Side-chain edits in a nanobody modelled against TsaE

The site considered here asked a binder to cover exposed aromatic and aliphatic side chains while also accommodating the carboxylates, arginine and open backbone groups beside them. Burying nonpolar surface is generally favorable, but a polar group stripped of its water needs a new partner. The target was the tRNA threonylcarbamoyladenosine biosynthesis protein TsaE from Caldicellulosiruptor, and the binder was a nanobody (VHH) of 119 residues. All structures and binding outcomes were computer predictions, not measurements.

Target sequence: MKDLISYSYDETLSIGYKIGKNLFKGAIVTLHGDLGSGKTALARGIAKAFSIDDISSPTFTIFHIYDGKLPVYHFDIYRIEEDDLEDIGYEEYFYNDGVTLIEWADKLKRLYPKECLRIVIEKLDSNVRKIILEGIGDKYKRIEDVVEKDEDFGD

Starting nanobody: QLQLVESGGGLVQPGGSLRLSCEASGSVDGILRTAWYRQAPGKQRELVAWILNNGLINYADSVKGRFTISRDNAKNTVYLQMNSLRPEDTAIYYCAARRAVEGGSEKHWGKGTPVTVSS

A model of the two together, with the target as the first chain:
């Protein structure tokens, strides 16, 4: 588990970009935090690593597909149940040819990814965020180490 | 309340075509997903195709290339164009919709329209 502090929207984007550069084909990221915590900003930073210029919140749609260096499948499951996700055919997207970002993943029980990068973003102050990374599985554990070790915004 | 009415089913020869319609009425705002399901006698209901409010579409493998789902928002209607029909496509076809409500969503079903593919 790895903690990072962001002091601005741009820094949150940069942290997302560093995370995204270390994701891989079939990776799953779960995004956790209250409304206004910065989940979408972090997701936007991750998407930038795949040459996707912008993403929008999928809250009023079940998910979006963005074309980039790898496809990005951005899910918001707030308004659906696991049975709906099965009917959608989530296996076509999870664990496949792209990167999957899941907001509201705590609603999943049976379908919760056994291996993923879990990200919690907490608002500490108006401009300050705590970003907690937890790699579940060996490939995801390495991301914790890389984001910690020696990355700065000048790279 | 949201109501869904299917139409366009009937008897057709193998290789023929039918166009099913699912007309939504009542509380039609906030539909997130509309889907076609089918259930043959003695079998479990299976997904055929779905369309999301953002225009994303998908099909079951058994119907890919033969069936097309589409939407006319002005008529609050979702269509299933079924081409190259086979006896295995014989079933009751159901329309279902997931509608956003405060704090979540509700699933609504139509009554179904029967399709028989037979010589």

Numbering is sequential along each chain and follows no antibody scheme. In the starting model, the binder loops CDR1 and CDR2 covered target F60, I62, F63, I65 and I88, while CDR3 met target R79, D84 and D87. Each variant was compared with the parent sequence, meaning the best design up to that point.

The CDR2 edit W50E ranked lower than the starting design. The tryptophan had rested against target F63 and I88 and donated a hydrogen bond to the I88 backbone, whereas the glutamate variant could not be placed reliably. Exchanging a nonpolar surface for a carboxylate was probably costly beside these hydrophobic residues.

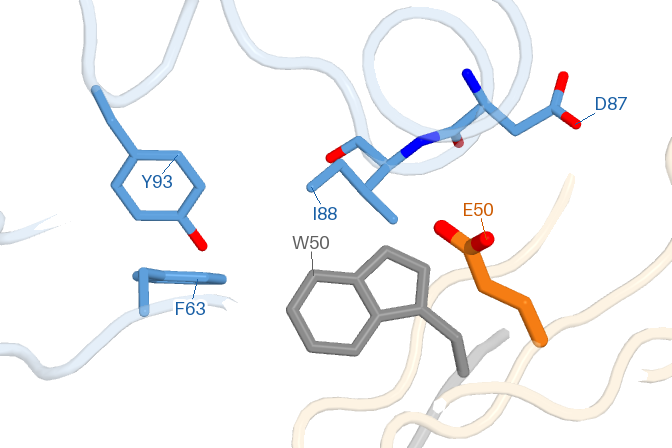
Binder edit W50E near target F63, D87, I88 and Y93, with the old side chain gray, the new one orange and target residues blue. The close-ups each come from a single predicted structure, whose polar contacts are dashed; the description keeps to bonds found in a majority of the models.

In CDR3, A100E was predicted to be neutral. The alanine had lain against target R79, so an acid here might have formed a salt bridge. The variant's pose was too uncertain to show such a pairing, and A100 stayed.

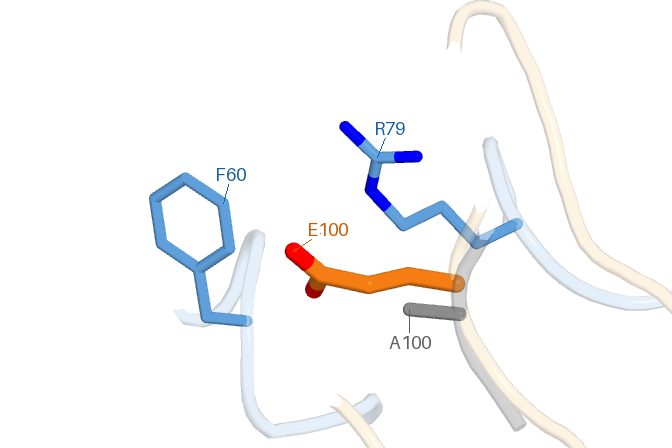
Binder edit A100E with target F60 and R79.

G103D, also in CDR3, was predicted to be beneficial. Glycine had only grazed target Y78, while aspartate formed a hydrogen bond to it. Elsewhere, binder framework residue L47 came against target D87, and binder W50 gained a hydrogen bond to the D87 backbone. The gain may have reflected both the new polar contact and a small resettling of the interface. G103D entered the parent sequence.

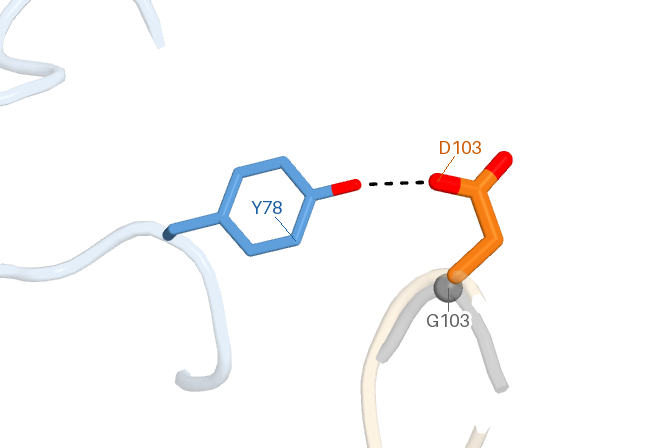
Binder edit G103D with target Y78.

The CDR3 pair V101T+E102D ranked lower and was dropped. Little changed locally: position 101 still hydrogen-bonded through its backbone to target R79, and position 102 remained at the fringe of that arginine. However, the contacts that had arrived with G103D disappeared, while binder N54 and N58 gained hydrogen bonds to target H64 and Y93, respectively. This suggested a less favorable seating, which could not be assigned to either edit alone.

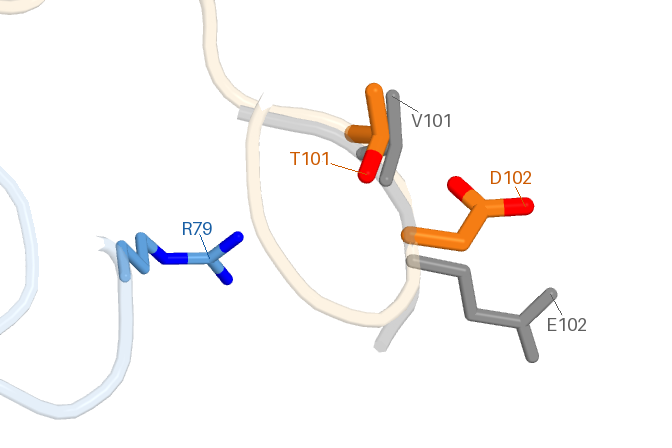
Binder edits V101T+E102D with target R79.

L32F, in CDR1, was predicted to destabilize the complex. Leucine had fitted among target F60, I62 and R79, and no dependable pose emerged with phenylalanine. Since both side chains are hydrophobic, the likelier difficulty was shape, with a larger, rigid ring fitting poorly where a branched chain had sat.

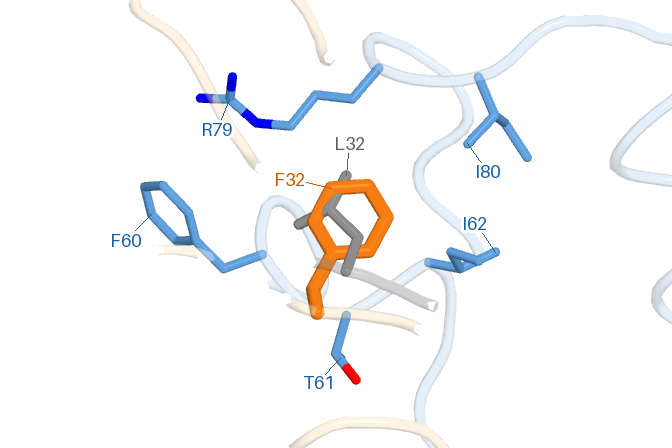
Binder edit L32F with target F60, I62 and R79.

With the CDR3 edit D103F, the design ranked far lower. The aspartate's hydrogen bond to target Y78 gave way to an uncertain binding arrangement. A phenyl ring offers no equivalent polar group, but glycine had also lacked one, so added bulk or exposed hydrophobic surface may have contributed to the large penalty.

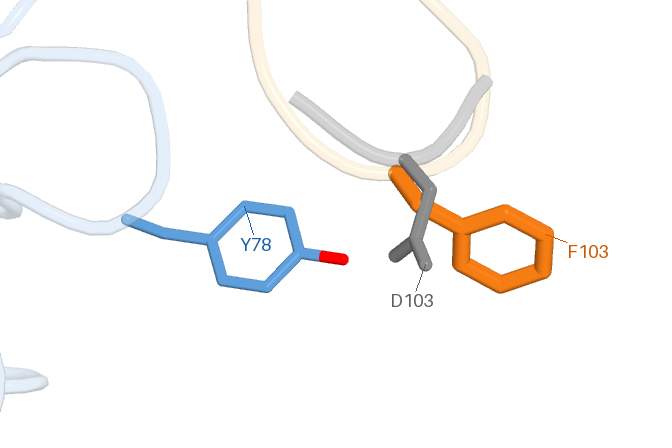
Binder edit D103F with target Y78.

N54R, in CDR2, was predicted to be strongly deleterious. Asparagine had sat against target T61 and hydrogen-bonded to the backbone of target F63, and the arginine variant had no trustworthy pose. A short amide can satisfy a backbone group at close range, where a long, charged side chain probably could not be accommodated.

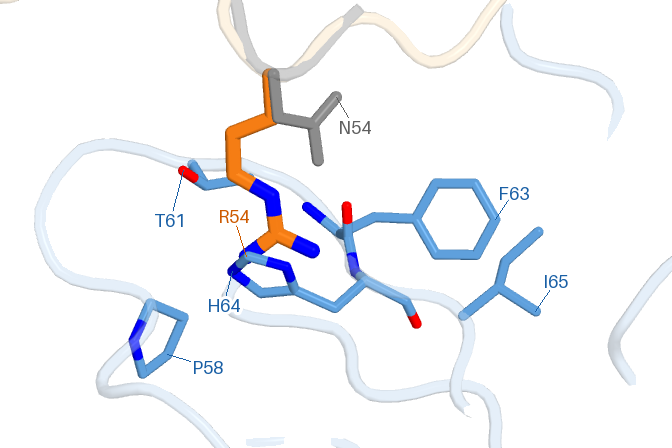
Binder edit N54R, laid onto the parent's pose, with target T61, F63, H64 and I65.

The nearby CDR2 edit L52H ranked far below the parent sequence. Leucine had made nonpolar contact with target F63, but the histidine variant could not be positioned with confidence. Imidazole is considerably more polar, and burying it against a phenyl ring may have left its nitrogens without partners.

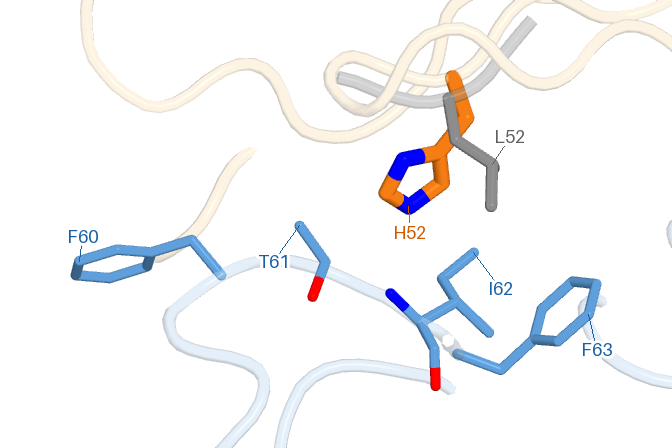
Binder edit L52H with target F60, T61, I62 and F63.

R33M+V101T, spanning CDR1 and CDR3, ranked far higher and became the parent sequence. Arginine had contacted only target I62, whereas methionine also reached target D84 and I88. Binder T101 kept the backbone hydrogen bond to target R79. The gain came despite the loss of hydrogen bonds from binder W50 to the target D87 backbone and from binder D103 to target Y78. A flexible, uncharged chain plausibly suited the space between the isoleucines better than arginine did. The contacts thus pointed to R33M, although that edit was not tested alone.

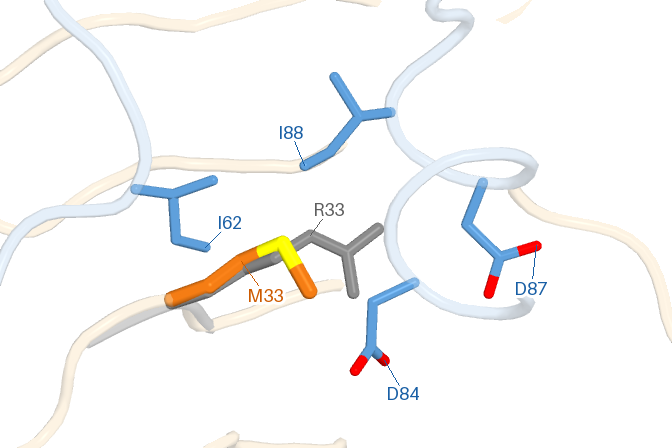
Binder edit R33M with target I62, D84, D87 and I88.

On its own, the CDR3 edit E102D left the ranking essentially unchanged and was not adopted. Both acids scarcely reached target R79, so shortening the side chain had little to disturb. Because T101 was already present, this variant also showed that T101 and D102 could coexist without an evident penalty in the M33 background.

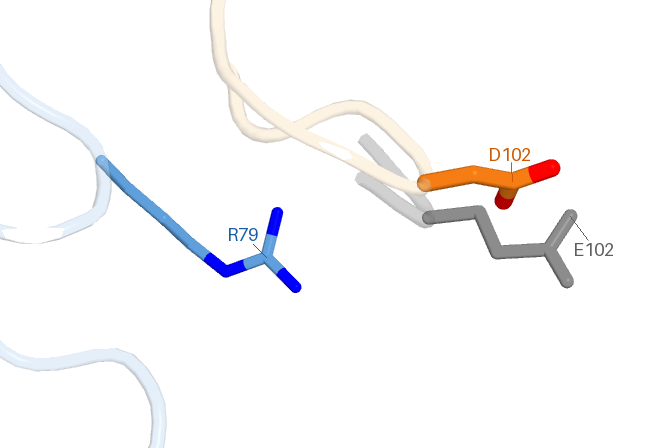
Binder edit E102D with target R79.

S105Q, further along CDR3, was predicted to be deleterious. Serine had lain against target R79 and hydrogen-bonded to its backbone. The longer glutamine instead touched target I80 and hydrogen-bonded to target D84. Binder R98 replaced binder K107 as the salt-bridge partner of target D87, and binder D103 regained its bond to target Y78. These additions apparently did not repay the loss of a small hydroxyl group fitted closely to the target backbone.

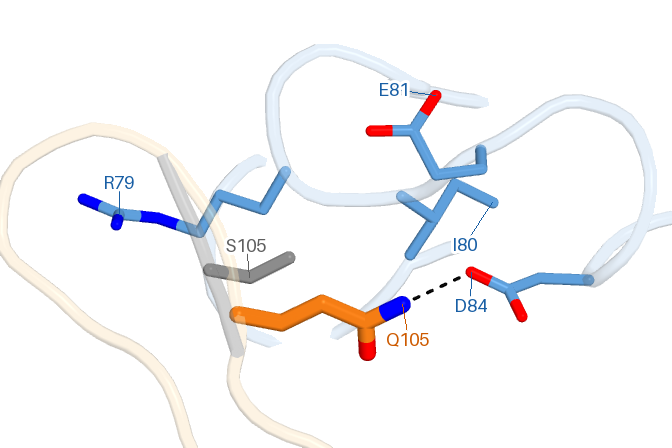
Binder edit S105Q with target R79, I80, E81 and D84.

Together, the CDR2 edits N54T+L56N were predicted to destabilize the complex greatly. In the parent, N54 had hydrogen-bonded to target T61 and the F63 backbone, and L56 had covered target F63 and I65. Both replacements made only marginal contact, and binder M33 and L52 also withdrew from target I62. Polar anchoring and nonpolar cover were lost at once, so their shares of the penalty could not be separated.

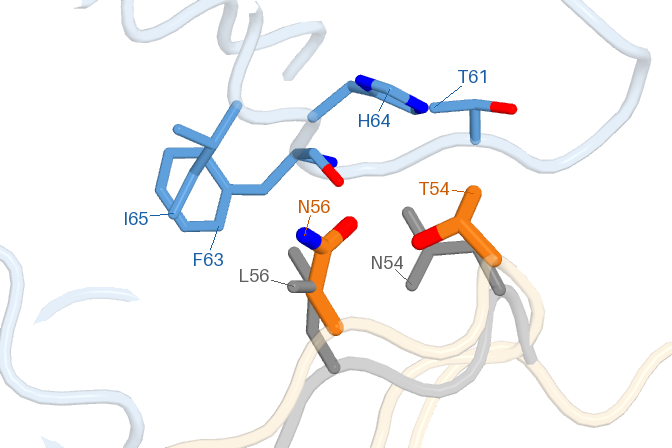
Binder edits N54T+L56N with target T61, F63, H64 and I65.

D103E, in CDR3, ranked about level with the parent sequence, which kept its aspartate. D103 by now only skimmed target Y78, while E103 hydrogen-bonded to it through its own backbone. The position appeared to accept either acid, and a bond to this tyrosine did not reliably track the ranking.

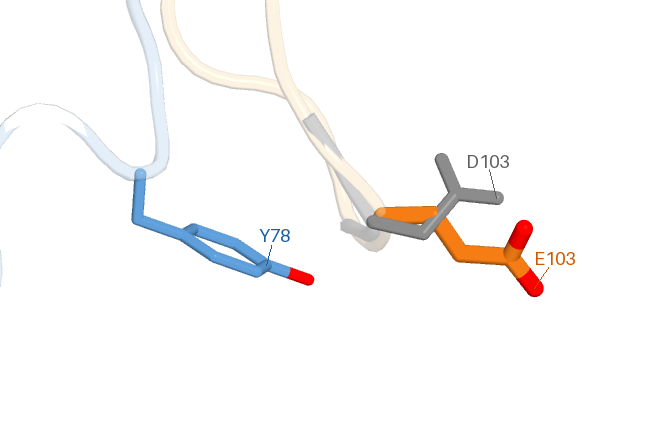
Binder edit D103E with target Y78.

The CDR2 edit W50I was predicted to stabilize the complex and was carried forward. Isoleucine gave up the tryptophan's contacts with target F63 and I88 and lay against target D87. Binder L52 and N58 now reached target I88, and N58 hydrogen-bonded to the target D87 backbone. In exchange, binder M33 lost contact with target I62 and I88, and binder L56 with target I65. A smaller side chain may have let its neighbors settle closer, without introducing the charge that glutamate had brought.

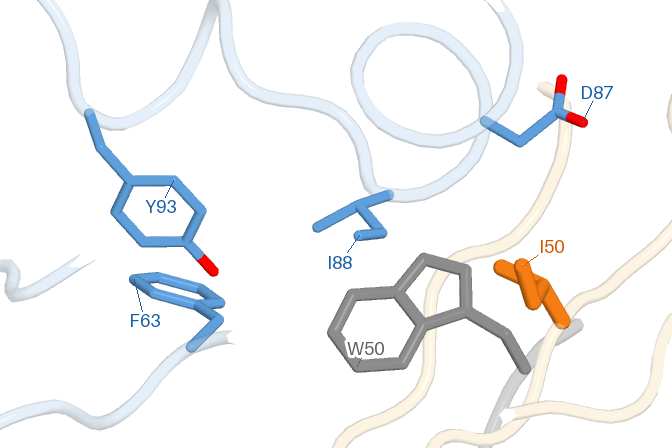
Binder edit W50I with target F63, D87, I88 and Y93.

R98K+G104E, both in CDR3, ranked lower. Lysine preserved the salt bridge to target D84 but lacked the arginine's contact with target I80. Glutamate lost the hydrogen bond that the glycine backbone had made to target R79, perhaps because the loop needed a conformation accessible mainly to glycine. Binder L32 also parted from target R79, and binder A100 from target F60. Either edit, or both, could have been responsible.

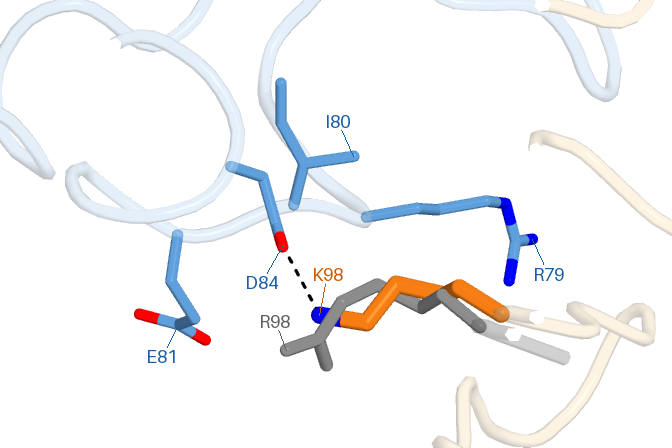
Binder edit R98K with target R79, I80, E81 and D84.

I50Y, in CDR2, was predicted to be deleterious. Tyrosine kept the contact with target D87 and, like tryptophan, touched target I88 and hydrogen-bonded to its backbone. Several earlier contacts returned, but binder L52 lost target I88, binder M33 lost target D84, and binder L32 lost target I62. The result supported the inference that a large ring here made its own contacts at its neighbors' expense.

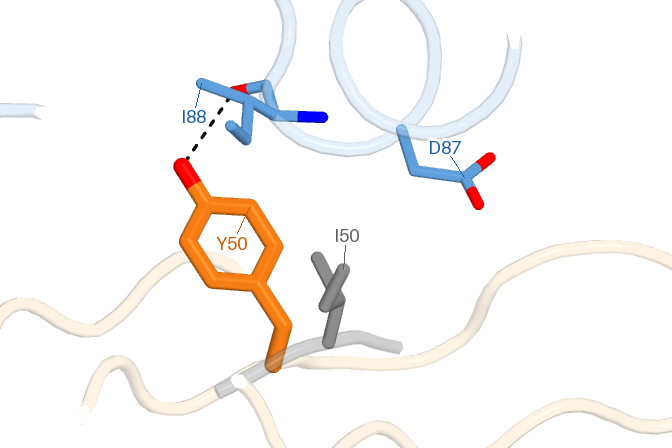
Binder edit I50Y with target D87 and I88.

In CDR1, M33L was predicted to be neutral, and methionine was retained. Leucine stayed against target D84 but no longer reached target I80, while binder I50 picked up target I88 and binder L56 picked up target I65. These changes seemed to balance, suggesting that either medium-sized nonpolar side chain could serve.

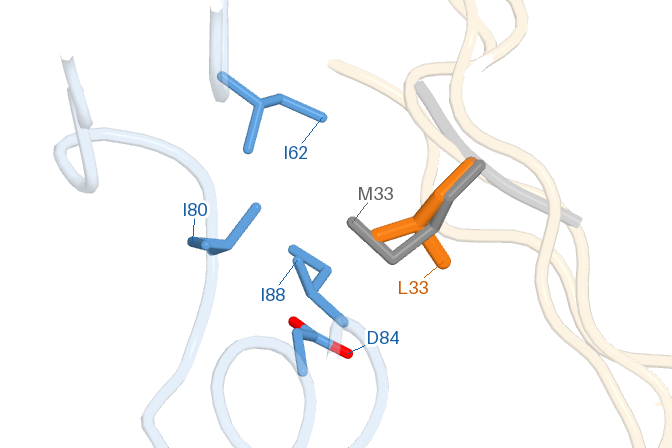
Binder edit M33L with target I62, I80, D84 and I88.

The best design overall carried R33M+W50I+V101T+G103D. It ranked far higher than the starting nanobody, and its interface was modelled with confidence.

Final nanobody: QLQLVESGGGLVQPGGSLRLSCEASGSVDGILMTAWYRQAPGKQRELVAIILNNGLINYADSVKGRFTISRDNAKNTVYLQMNSLRPEDTAIYYCAARRATEDGSEKHWGKGTPVTVSS

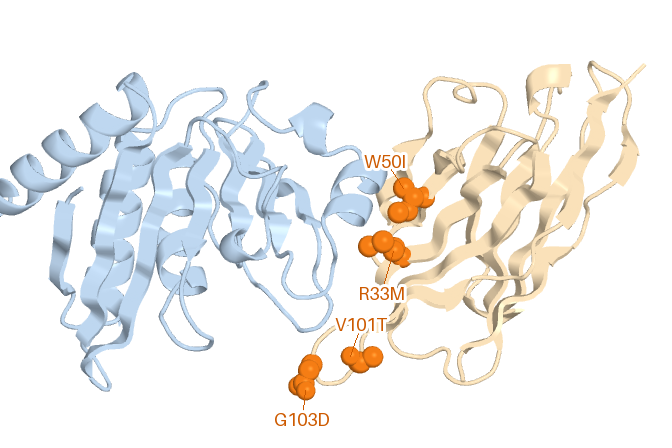
The whole final complex, with the target pale blue, the binder pale orange and side chains that differ from the start as orange spheres.

Against this target, the predictions favored medium-sized nonpolar side chains at the heart of the binder's interface. These were leucine at 32 against target F60, I62 and R79, methionine or leucine at 33 beside target D84, isoleucine at 50 against target D87, and leucines at 52 and 56 over target F63. They also favored short polar side chains that reached the target backbone, notably binder N54 at target F63 and binder S105 at target R79, along with an acid at binder position 103. In the final model, the backbones of binder T101 and G104 held target R79, binder R98 and K107 paired with target D84, and binder Y37 and N58 hydrogen-bonded to target D87, although no single-edit variant tested these roles.

The predictions disfavored aromatic replacements at binder positions 32 and 103, a ring or an acid at 50, histidine at 52, and longer side chains at 54 and 105, as well as the pairs N54T+L56N and R98K+G104E. An added hydrogen bond was no assurance of better predicted binding when the surrounding fit was disturbed.